User: Which surface of NrdH-redoxin from Sporosarcina does this antibody Fv cover?

Target: MHVMFYTKPGCLLCEETELMMQLLQEDYSLTWTNVNIEEDDTIHEKFMFNIPVIEKDGEVLLSGNFSVDDLVSVLKSNV

Starting Fv: VH: EVQLVQSGPEVKKPGASIKVSCRASGYTFTSYVITWVRQAPGQGLEWMGWIRPKSGSANSAQKFQGRVTMTTDTSTSTAYMEVRSLRSDDTAVYYCARLTDSGSDYDPKDYWGQGTLVTVSS VL: DIVMTQSPLSLPVTLGQPASISCRSSRGSPAKVGRLIVNWFQQRPGQSPRRLIHNVSYRDSGVPDRFSGSGSRTDFTLKISRVEAEDVGVYYCMQISELPLTFGQGTKVEIK

A model of the two together, with the target as the first chain:
């Protein structure tokens, strides 16, 4: 399963989310593309209040405030 | 040290336009959106829209589309918000703000201008 | 548009006692799973607003720890564990998950 992971430098929630994803990586065959929202104006406008954002195939699966259980729920639904 | 300083209060007649300025200092102006919020006397806060200084891209609430223009001048680090065809129910304090998301800094904080009272009366 | 409905609209409180303000959204998060991203603001008499809580439960820099936020999918709460005289003002919730951004109506907190 491959997702887009929208973040920015200095985002504490984003760092925590990345750690969660790393821990779940093998169990769910999870891969992701890191996207720094500050590098693209359109992406920044879209997500700047919502990071961290996890998106697959144009659908936002998780944004902002979510738990590891929420992340596991999404990964189970898309395995 | 981050400051947003707005233009002074104004009295306008119905049908006129008002352009409120918001000069930013103490940070990289092009790195953050400027949000505009208004508050009619004795009423709650109302989101008007935001502008990205880097691109000039703006989004406004549908009720203001067609009447409100948001611009920036990056050489002076100043945001502008213009309301055209003013009505008496546009009487409000207009705020500019720099809002950060929950993860933009280790020490997140918002910054607001002092507000600009616009009175629309005949 | 997502409508944010606050309760109560007027909240007389006794100094040193807890206070609780509710905010309910008309819809859940546009994300497949998760909650709306909700901020809380305080506006003291005659002042500009100030954010207290961002992203449901995270306290902003310089905000006293007597303020806390929590929430579920559509129900959000701001709590003040022990009200102080300086807490007088109007409190607003705001959702930022979907355009247009929307505020609740405000809750006026007064010392009785």
């Amino acid at each position: 399963m491959h997702v887009m992971f929208y973040t920015k430098p200095g985002c504490l929630l984003c760092e925590e989310t990345e750690l969660m994803m790393q821990l779940l990586q093998e169990d769910y065959s999870l891969t992701w593309t890191n996207v720094n929202i500050e590098e693209d104006d359109t992406i920044h406008e879209k997500f700047m209040f919502n990071i961290p954002v996890i998106e697959k195939d144009g659908e936002v699966l998780l944004s902002g405030n979510f738990s590891v259980d929420d992340l596991v729920s999404v990964l189970k639904s898309n395995v | 040290e981050v400051q947003l300083v707005q233009s002074g209060p104004e009295v306008k007649k119905p049908g006129a336009s008002i352009k409120v300025s918001c000069r930013a200092s103490g940070y990289t102006f092009t790195s953050y959106v400027i949000t505009w919020v208004r508050q009619a006397p004795g009423q709650g806060l109302e989101w008007m829209g935001w502008i990205r200084p880097k691109s000039g891209s703006a989004n406004s609430a549908q009720k203001f589309q067609g009447r409100v223009t948001m611009t920036t001048d990056t050489s002076t680090s100043t945001a502008y918000m213009e309301v055209r065809s003013l009505r008496s129910d546009d009487t409000a304090v207009y705020y500019c703000a720099r809002l950060t998301d929950s993860g933009s800094d280790y020490d997140p904080k918002d910054y607001w201008g002092q507000g600009t009272l616009v009175t629309v009366s005949s | 548009d997502i409508v944010m409905t606050q309760s109560p609209l007027s909240l007389p409180v006794t100094l040193g006692q807890p206070a609780s303000i509710s905010c309910r959204s008309s819809r859940g998060s546009p994300a497949k799973v998760g909650r709306l991203i909700v901020n809380w603001f305080q506006q003291r008499p005659g002042q500009s607003p100030r954010r207290l809580i961002h992203n449901v439960s995270y306290r902003d820099s310089g905000v006293p720890d007597r303020f806390s936020g929590s929430g579920s999918r559509t129900d959000f709460t701001l709590k003040i564990s022990r009200v102080e005289a300086e807490d007088v003002g109007v409190y607003y919730c705001m959702q930022i998950s979907e355009l247009p951004l929307t505020f609740g109506q405000g809750t006026k907190v007064e010392i009785k």

Expert: The heavy chain (HC) covers a helical face running from target Asp41 to Phe49 and reaches toward target Lys8 and Leu12. The light chain (LC) lies along the target strand from Val60 to Leu62. Numbering is sequential along each chain. Nothing here is measured: all structures and effects on binding are a model's predictions. Each step is compared with the reference, the best design so far.

User: What does HC Arg52 to Gly do?

Expert: The arginine forms a salt bridge with target Asp41, hydrogen bonds to His44 and touches Glu45. The mutant is predicted to bind worse, and the model cannot place it reliably. Glycine probably removes a polar anchor.

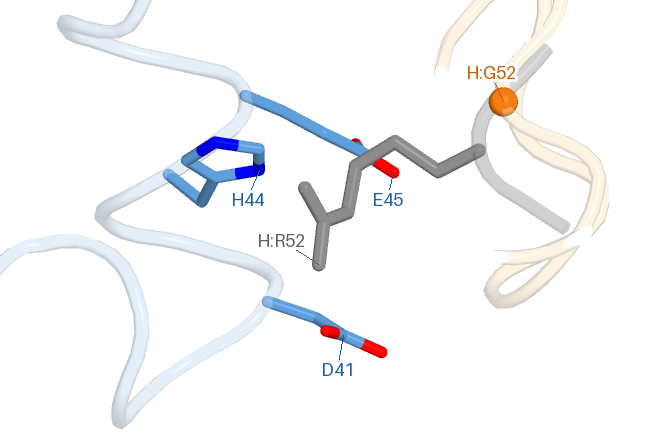
HC Arg52 to Gly, with the old side chain gray, the new residue orange, and target Asp41, His44 and Glu45 blue. These views use one predicted model apiece and draw its polar contacts as dashes; the text follows the consensus of the predictions, so the two can differ.

User: And HC Ser104 to Tyr with LC Val56 to Pro?

Expert: The serine rests against target Lys8, and the valine grazes target Asn65. The pair scores about level with the reference. The tyrosine only brushes target Leu12, and the proline has no lasting contact. LC Leu101 gains target Phe49 while LC Asn55 loses its hydrogen bond to target Asn65, perhaps an even trade.

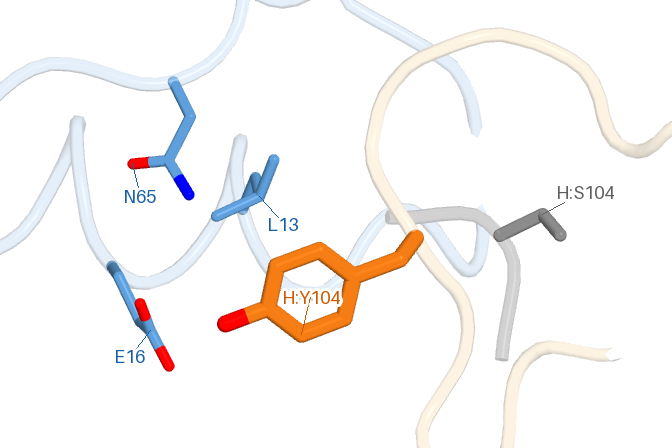
HC Ser104 to Tyr near target Leu13, Glu16 and Asn65, with the old binder overlaid on the new pose.

User: What about LC Ala31 to Tyr?

Expert: The alanine sits against target Leu62. This design is less likely to bind, by the model. No dependable arrangement emerges, so it is only a guess that the ring is too bulky beside the strand.

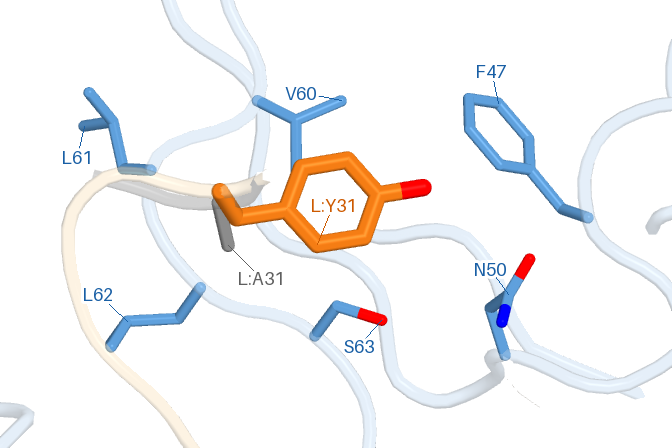
LC Ala31 to Tyr near target Phe47, Asn50 and Val60 through Ser63.

User: How do HC Asn59 to Asp and HC Leu99 to Trp fare together?

Expert: The asparagine skims target Glu45, and the leucine skims target Phe49. Predicted binding is essentially unchanged. The tryptophan settles against Phe49, but the aspartate puts a negative charge near Glu45, and HC Trp50 and Arg52 lose some packing. These effects may cancel.

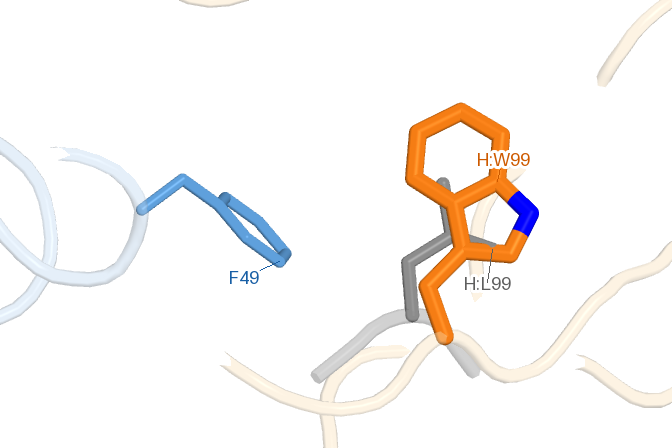
HC Leu99 to Trp beside target Phe49.

User: What happens with LC Lys32 to Ile?

Expert: The lysine pairs its backbone with target Val60 and leans on Leu61. The mutant scores below the reference. Its placement is too uncertain to show why, though a side chain that branches near the backbone might disturb the pairing.

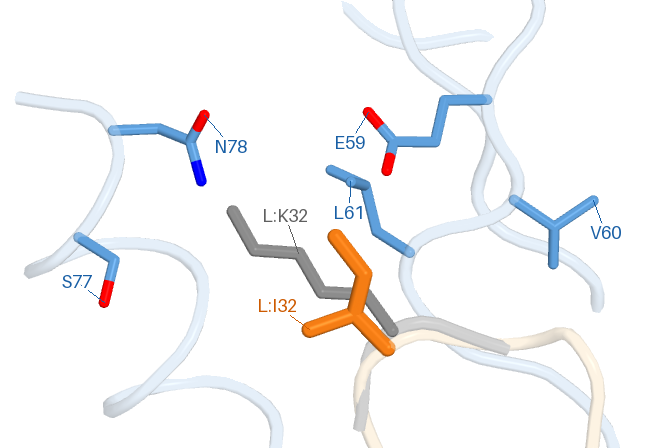
LC Lys32 to Ile near target Glu59, Val60, Leu61, Ser77 and Asn78.

User: And HC Val33 to Trp with LC Ser29 to Gly?

Expert: The valine, in CDR-H1, contacts target Met48 and Phe49, while the serine just reaches target Ser63. The pair is predicted to bind far better and becomes the reference. The tryptophan hydrogen bonds to target His44 and lies against Glu45 and Met48; the glycine holds no contact. Nearby, HC Trp50, Arg52 and Ser55 gain hydrogen bonds to the target, and HC Ser57 loses one. A broad ring with a hydrogen bond donor plausibly suits this partly polar helix, but this step alone cannot separate the two mutations.

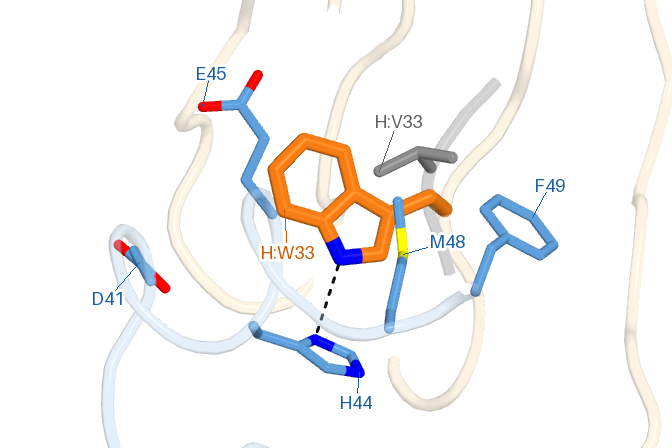
HC Val33 to Trp with target Asp41, His44, Glu45, Met48 and Phe49.

User: What does LC Ser97 to Gly change?

Expert: This CDR-L3 serine has a backbone hydrogen bond to target Asn50. The design is about as likely to bind as the reference, by the model. Glycine keeps only a faint touch there, suggesting the bond contributes little.

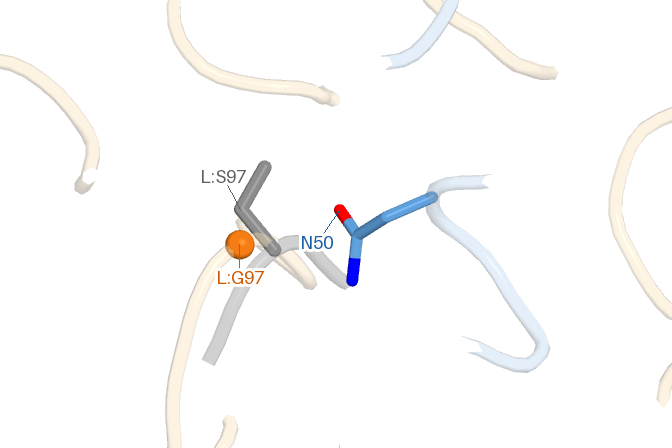
LC Ser97 to Gly beside target Asn50.

User: How about HC Tyr106 to Asp?

Expert: This CDR-H3 tyrosine lies on target Leu12 and hydrogen bonds to Glu15. The prediction hardly moves. The aspartate makes no persistent contact, while HC Asp105 picks up target Gly10, so the ring seems dispensable.

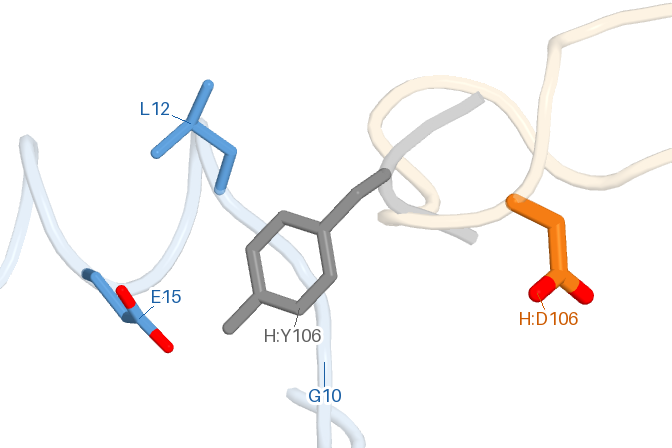
HC Tyr106 to Asp near target Gly10, Leu12 and Glu15.

User: What comes of HC Trp33 to Val?

Expert: The tryptophan bonds to target His44 and covers Glu45 and Met48. With valine, the design scores far below the reference. Valine returns to target Met48 and Phe49, and the hydrogen bonds gained by HC Trp50, Arg52 and Ser55 disappear, although HC Lys54 finds a salt bridge with target Asp41. Because LC Gly29 is still present, this step isolates the tryptophan as the main source of the earlier gain.

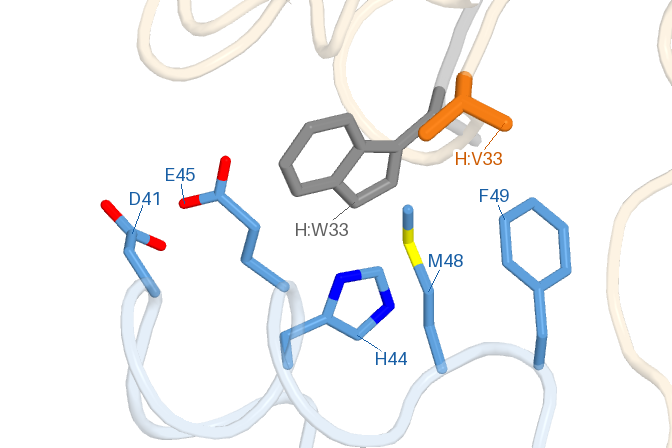
HC Trp33 to Val with target Asp41, His44, Glu45, Met48 and Phe49.

User: And HC Ser57 to Tyr?

Expert: In the reference, this CDR-H2 serine touches target Asp41. The mutant is more likely to bind, by the model, and is carried forward. Tyrosine spans target Asp41, Thr42 and Glu45 and hydrogen bonds to Glu45, while HC Trp33 now also presses on target His44. The longer side chain probably helps by covering more helix while still offering a hydroxyl to the acid.

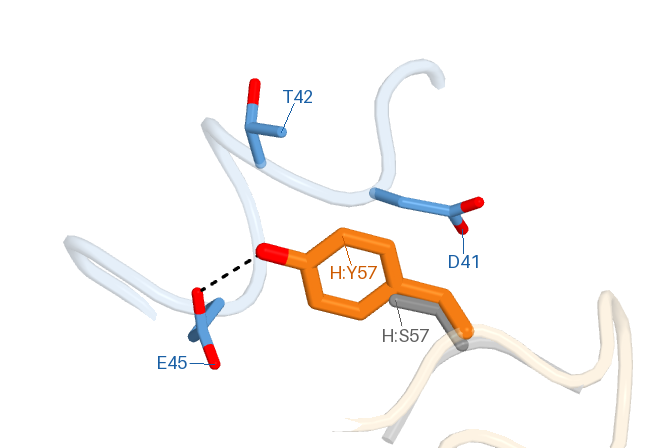
HC Ser57 to Tyr with target Asp41, Thr42 and Glu45.

User: What about LC Val33 to Leu?

Expert: The valine pairs its backbone with target Leu61 and nestles among Leu62, Asp70 and Val74. Leucine scores on a par with it. The side chain keeps those neighbours, the backbone bond goes, and LC Arg35 gains a salt bridge with target Asp70, which may compensate.

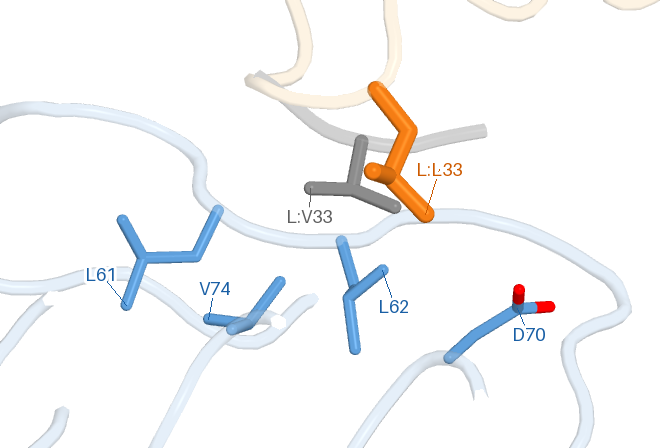
LC Val33 to Leu with target Leu61, Leu62, Asp70 and Val74.

User: How does HC Arg52 to Tyr fare?

Expert: The arginine now hydrogen bonds to target His44 and the backbone of Glu38, besides its salt bridge with Asp41. The model predicts worse binding. Tyrosine still rests on His44 but makes none of those polar links. Taken with the glycine result, this suggests that the acidic patch needs arginine's charge and donors, which bulk cannot replace.

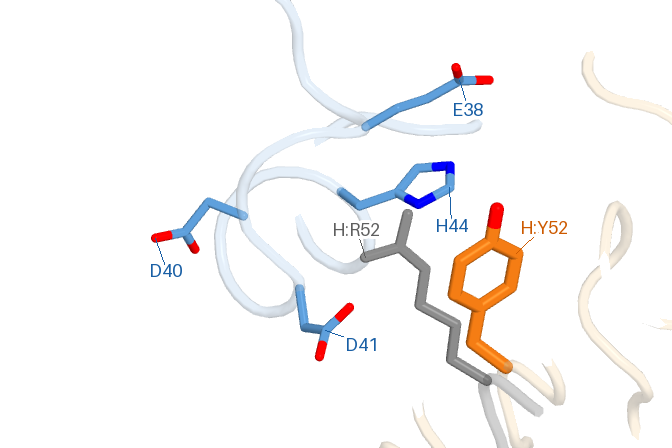
HC Arg52 to Tyr near target Glu38, Asp40, Asp41 and His44.

User: And HC Trp33 to Phe with LC Val56 to Leu?

Expert: The tryptophan lies across target His44, Glu45 and Met48, bonding to the histidine; the valine has no stable partner. This pair is far less likely to bind, by the model. Phenylalanine keeps the packing without the hydrogen bond, and leucine stays out of contact. LC Val33 also loses its hold on target Leu61, Asp70 and Val74. The missing ring NH is a plausible cause, but the LC mutation may contribute.

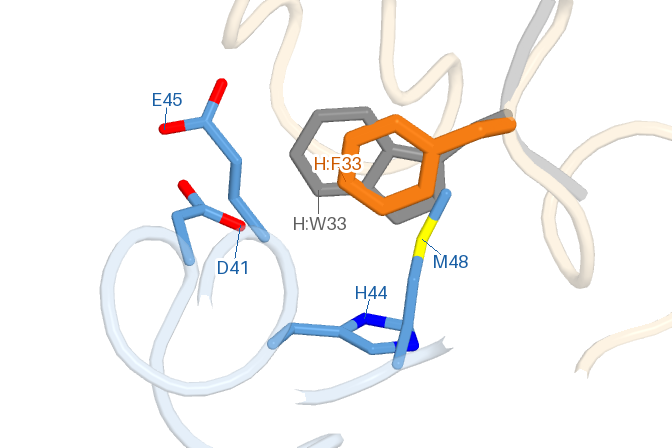
HC Trp33 to Phe with target Asp41, His44, Glu45 and Met48.

User: What does HC Asp105 to Tyr do?

Expert: The aspartate has no regular contact with the target. Predicted binding stays about the same. Tyrosine reaches target Leu12, but HC Asp101 ends up near target Glu38, where repulsion may offset the added packing.

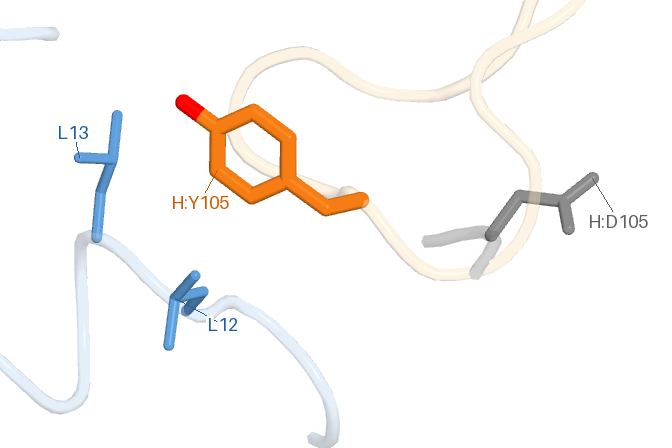
HC Asp105 to Tyr near target Leu12 and Leu13, with the old binder overlaid on the new pose.

User: What about HC Trp33 to Leu with LC Lys32 to Ile?

Expert: The tryptophan holds target His44, Glu45 and Met48, and the lysine's backbone pairs with target Val60 and Leu61. Together the mutations score far below the reference. Leucine touches His44 and Met48 without a hydrogen bond, while isoleucine meets target Glu59 and pairs only with Val60. HC Trp50 also loses Met48, and HC Arg52 its bond to His44. Both patches appear to suffer, so neither mutation takes all the blame.

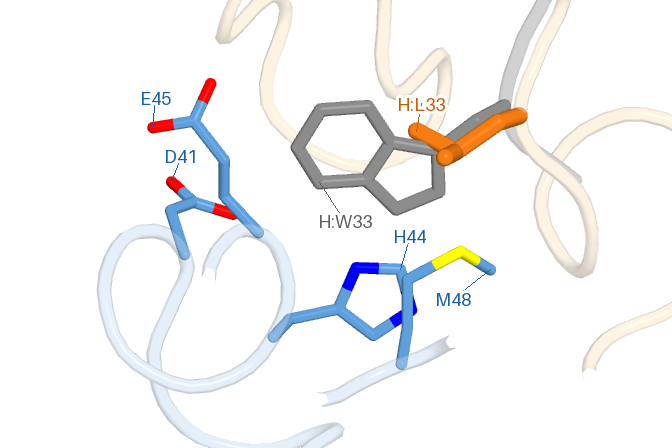
HC Trp33 to Leu with target Asp41, His44, Glu45 and Met48.

User: And HC Gly103 to Met?

Expert: This CDR-H3 glycine lightly brushes target Lys8, Gly10 and Cys11. The mutant is predicted to bind about equally well. Methionine contacts target Cys11, Leu13 and Ile51 and pairs its backbone with Leu12, while HC Asp105 pairs with target Gly10. The contacts do not explain why no gain follows.

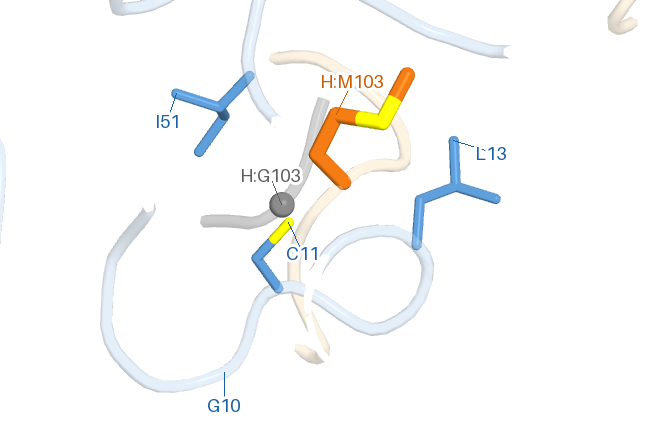
HC Gly103 to Met with target Gly10, Cys11, Leu13 and Ile51.

User: What happens with HC Trp33 to Met?

Expert: The tryptophan has its hydrogen bond to target His44 and its packing there and on Glu45 and Met48. Methionine is predicted to bind worse. It retains contact with His44 and Met48 but misses Glu45, and neither it nor HC Arg52 bonds to the histidine. A flexible hydrophobic chain apparently cannot stand in for the flat ring and its donor.

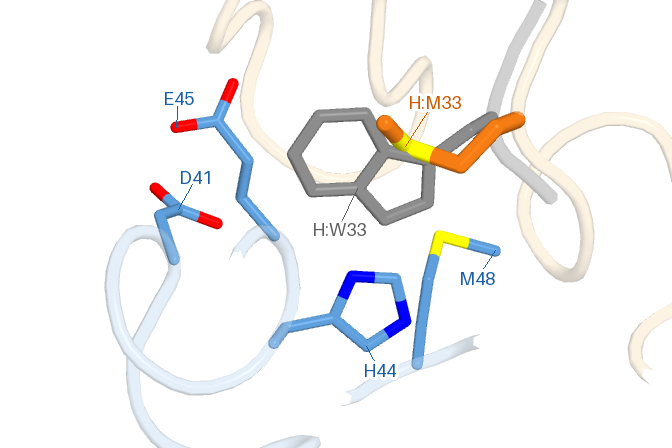
HC Trp33 to Met with target Asp41, His44, Glu45 and Met48.

User: How about LC Ile96 to Met?

Expert: This CDR-L3 isoleucine sits against target Phe49. The mutant scores above the reference and replaces it. Methionine touches the same residue, so the contacts alone give no explanation, though an unbranched, sulfur-bearing chain may fit the aromatic ring more closely.

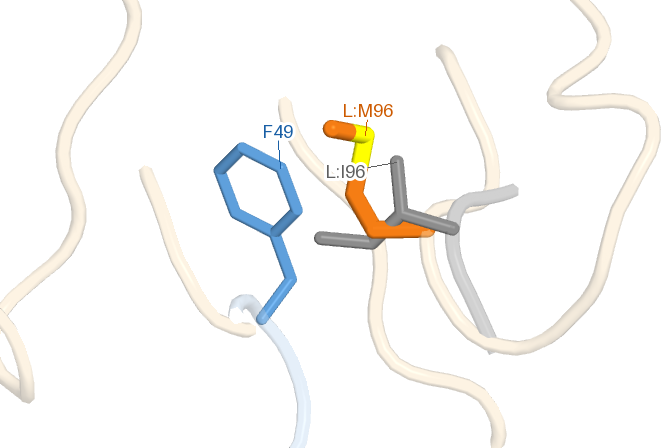
LC Ile96 to Met beside target Phe49.

User: Which design comes out best overall?

Expert: It carries HC Val33 to Trp, HC Ser57 to Tyr, LC Ser29 to Gly and LC Ile96 to Met. It is predicted to bind far better than the starting Fv, with a confidently modelled interface.

Final Fv: VH: EVQLVQSGPEVKKPGASIKVSCRASGYTFTSYWITWVRQAPGQGLEWMGWIRPKSGYANSAQKFQGRVTMTTDTSTSTAYMEVRSLRSDDTAVYYCARLTDSGSDYDPKDYWGQGTLVTVSS VL: DIVMTQSPLSLPVTLGQPASISCRSSRGGPAKVGRLIVNWFQQRPGQSPRRLIHNVSYRDSGVPDRFSGSGSRTDFTLKISRVEAEDVGVYYCMQMSELPLTFGQGTKVEIK

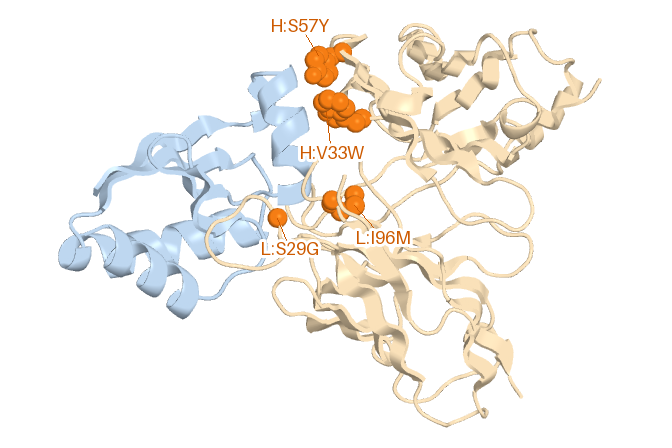
The final complex, with the target pale blue, the binder pale orange and side chains that differ from the start as orange spheres.

User: So what does this target want from a binder?

Expert: The predictions favor side chains that both cover the helix around target His44 and Glu45 and hydrogen bond to it: above all tryptophan at HC 33, then tyrosine at HC 57, with arginine at HC 52 facing target Asp41. Target Phe49 takes hydrophobic partners, including HC Trp50, and methionine is preferred to isoleucine at LC 96. Along the target strand, the predictions favor keeping LC Ala31 small and LC Lys32 paired backbone to backbone.

They argue against valine or methionine at HC 33, and probably phenylalanine or leucine, which appear only alongside other mutations. They also disfavor losing HC Arg52, a bulky ring at LC 31 and isoleucine at LC 32. Mutations across HC 103 to 106 bring no predicted gain even when they add contacts, so the fit to the helical face seems to matter more than extra coverage near target Leu12.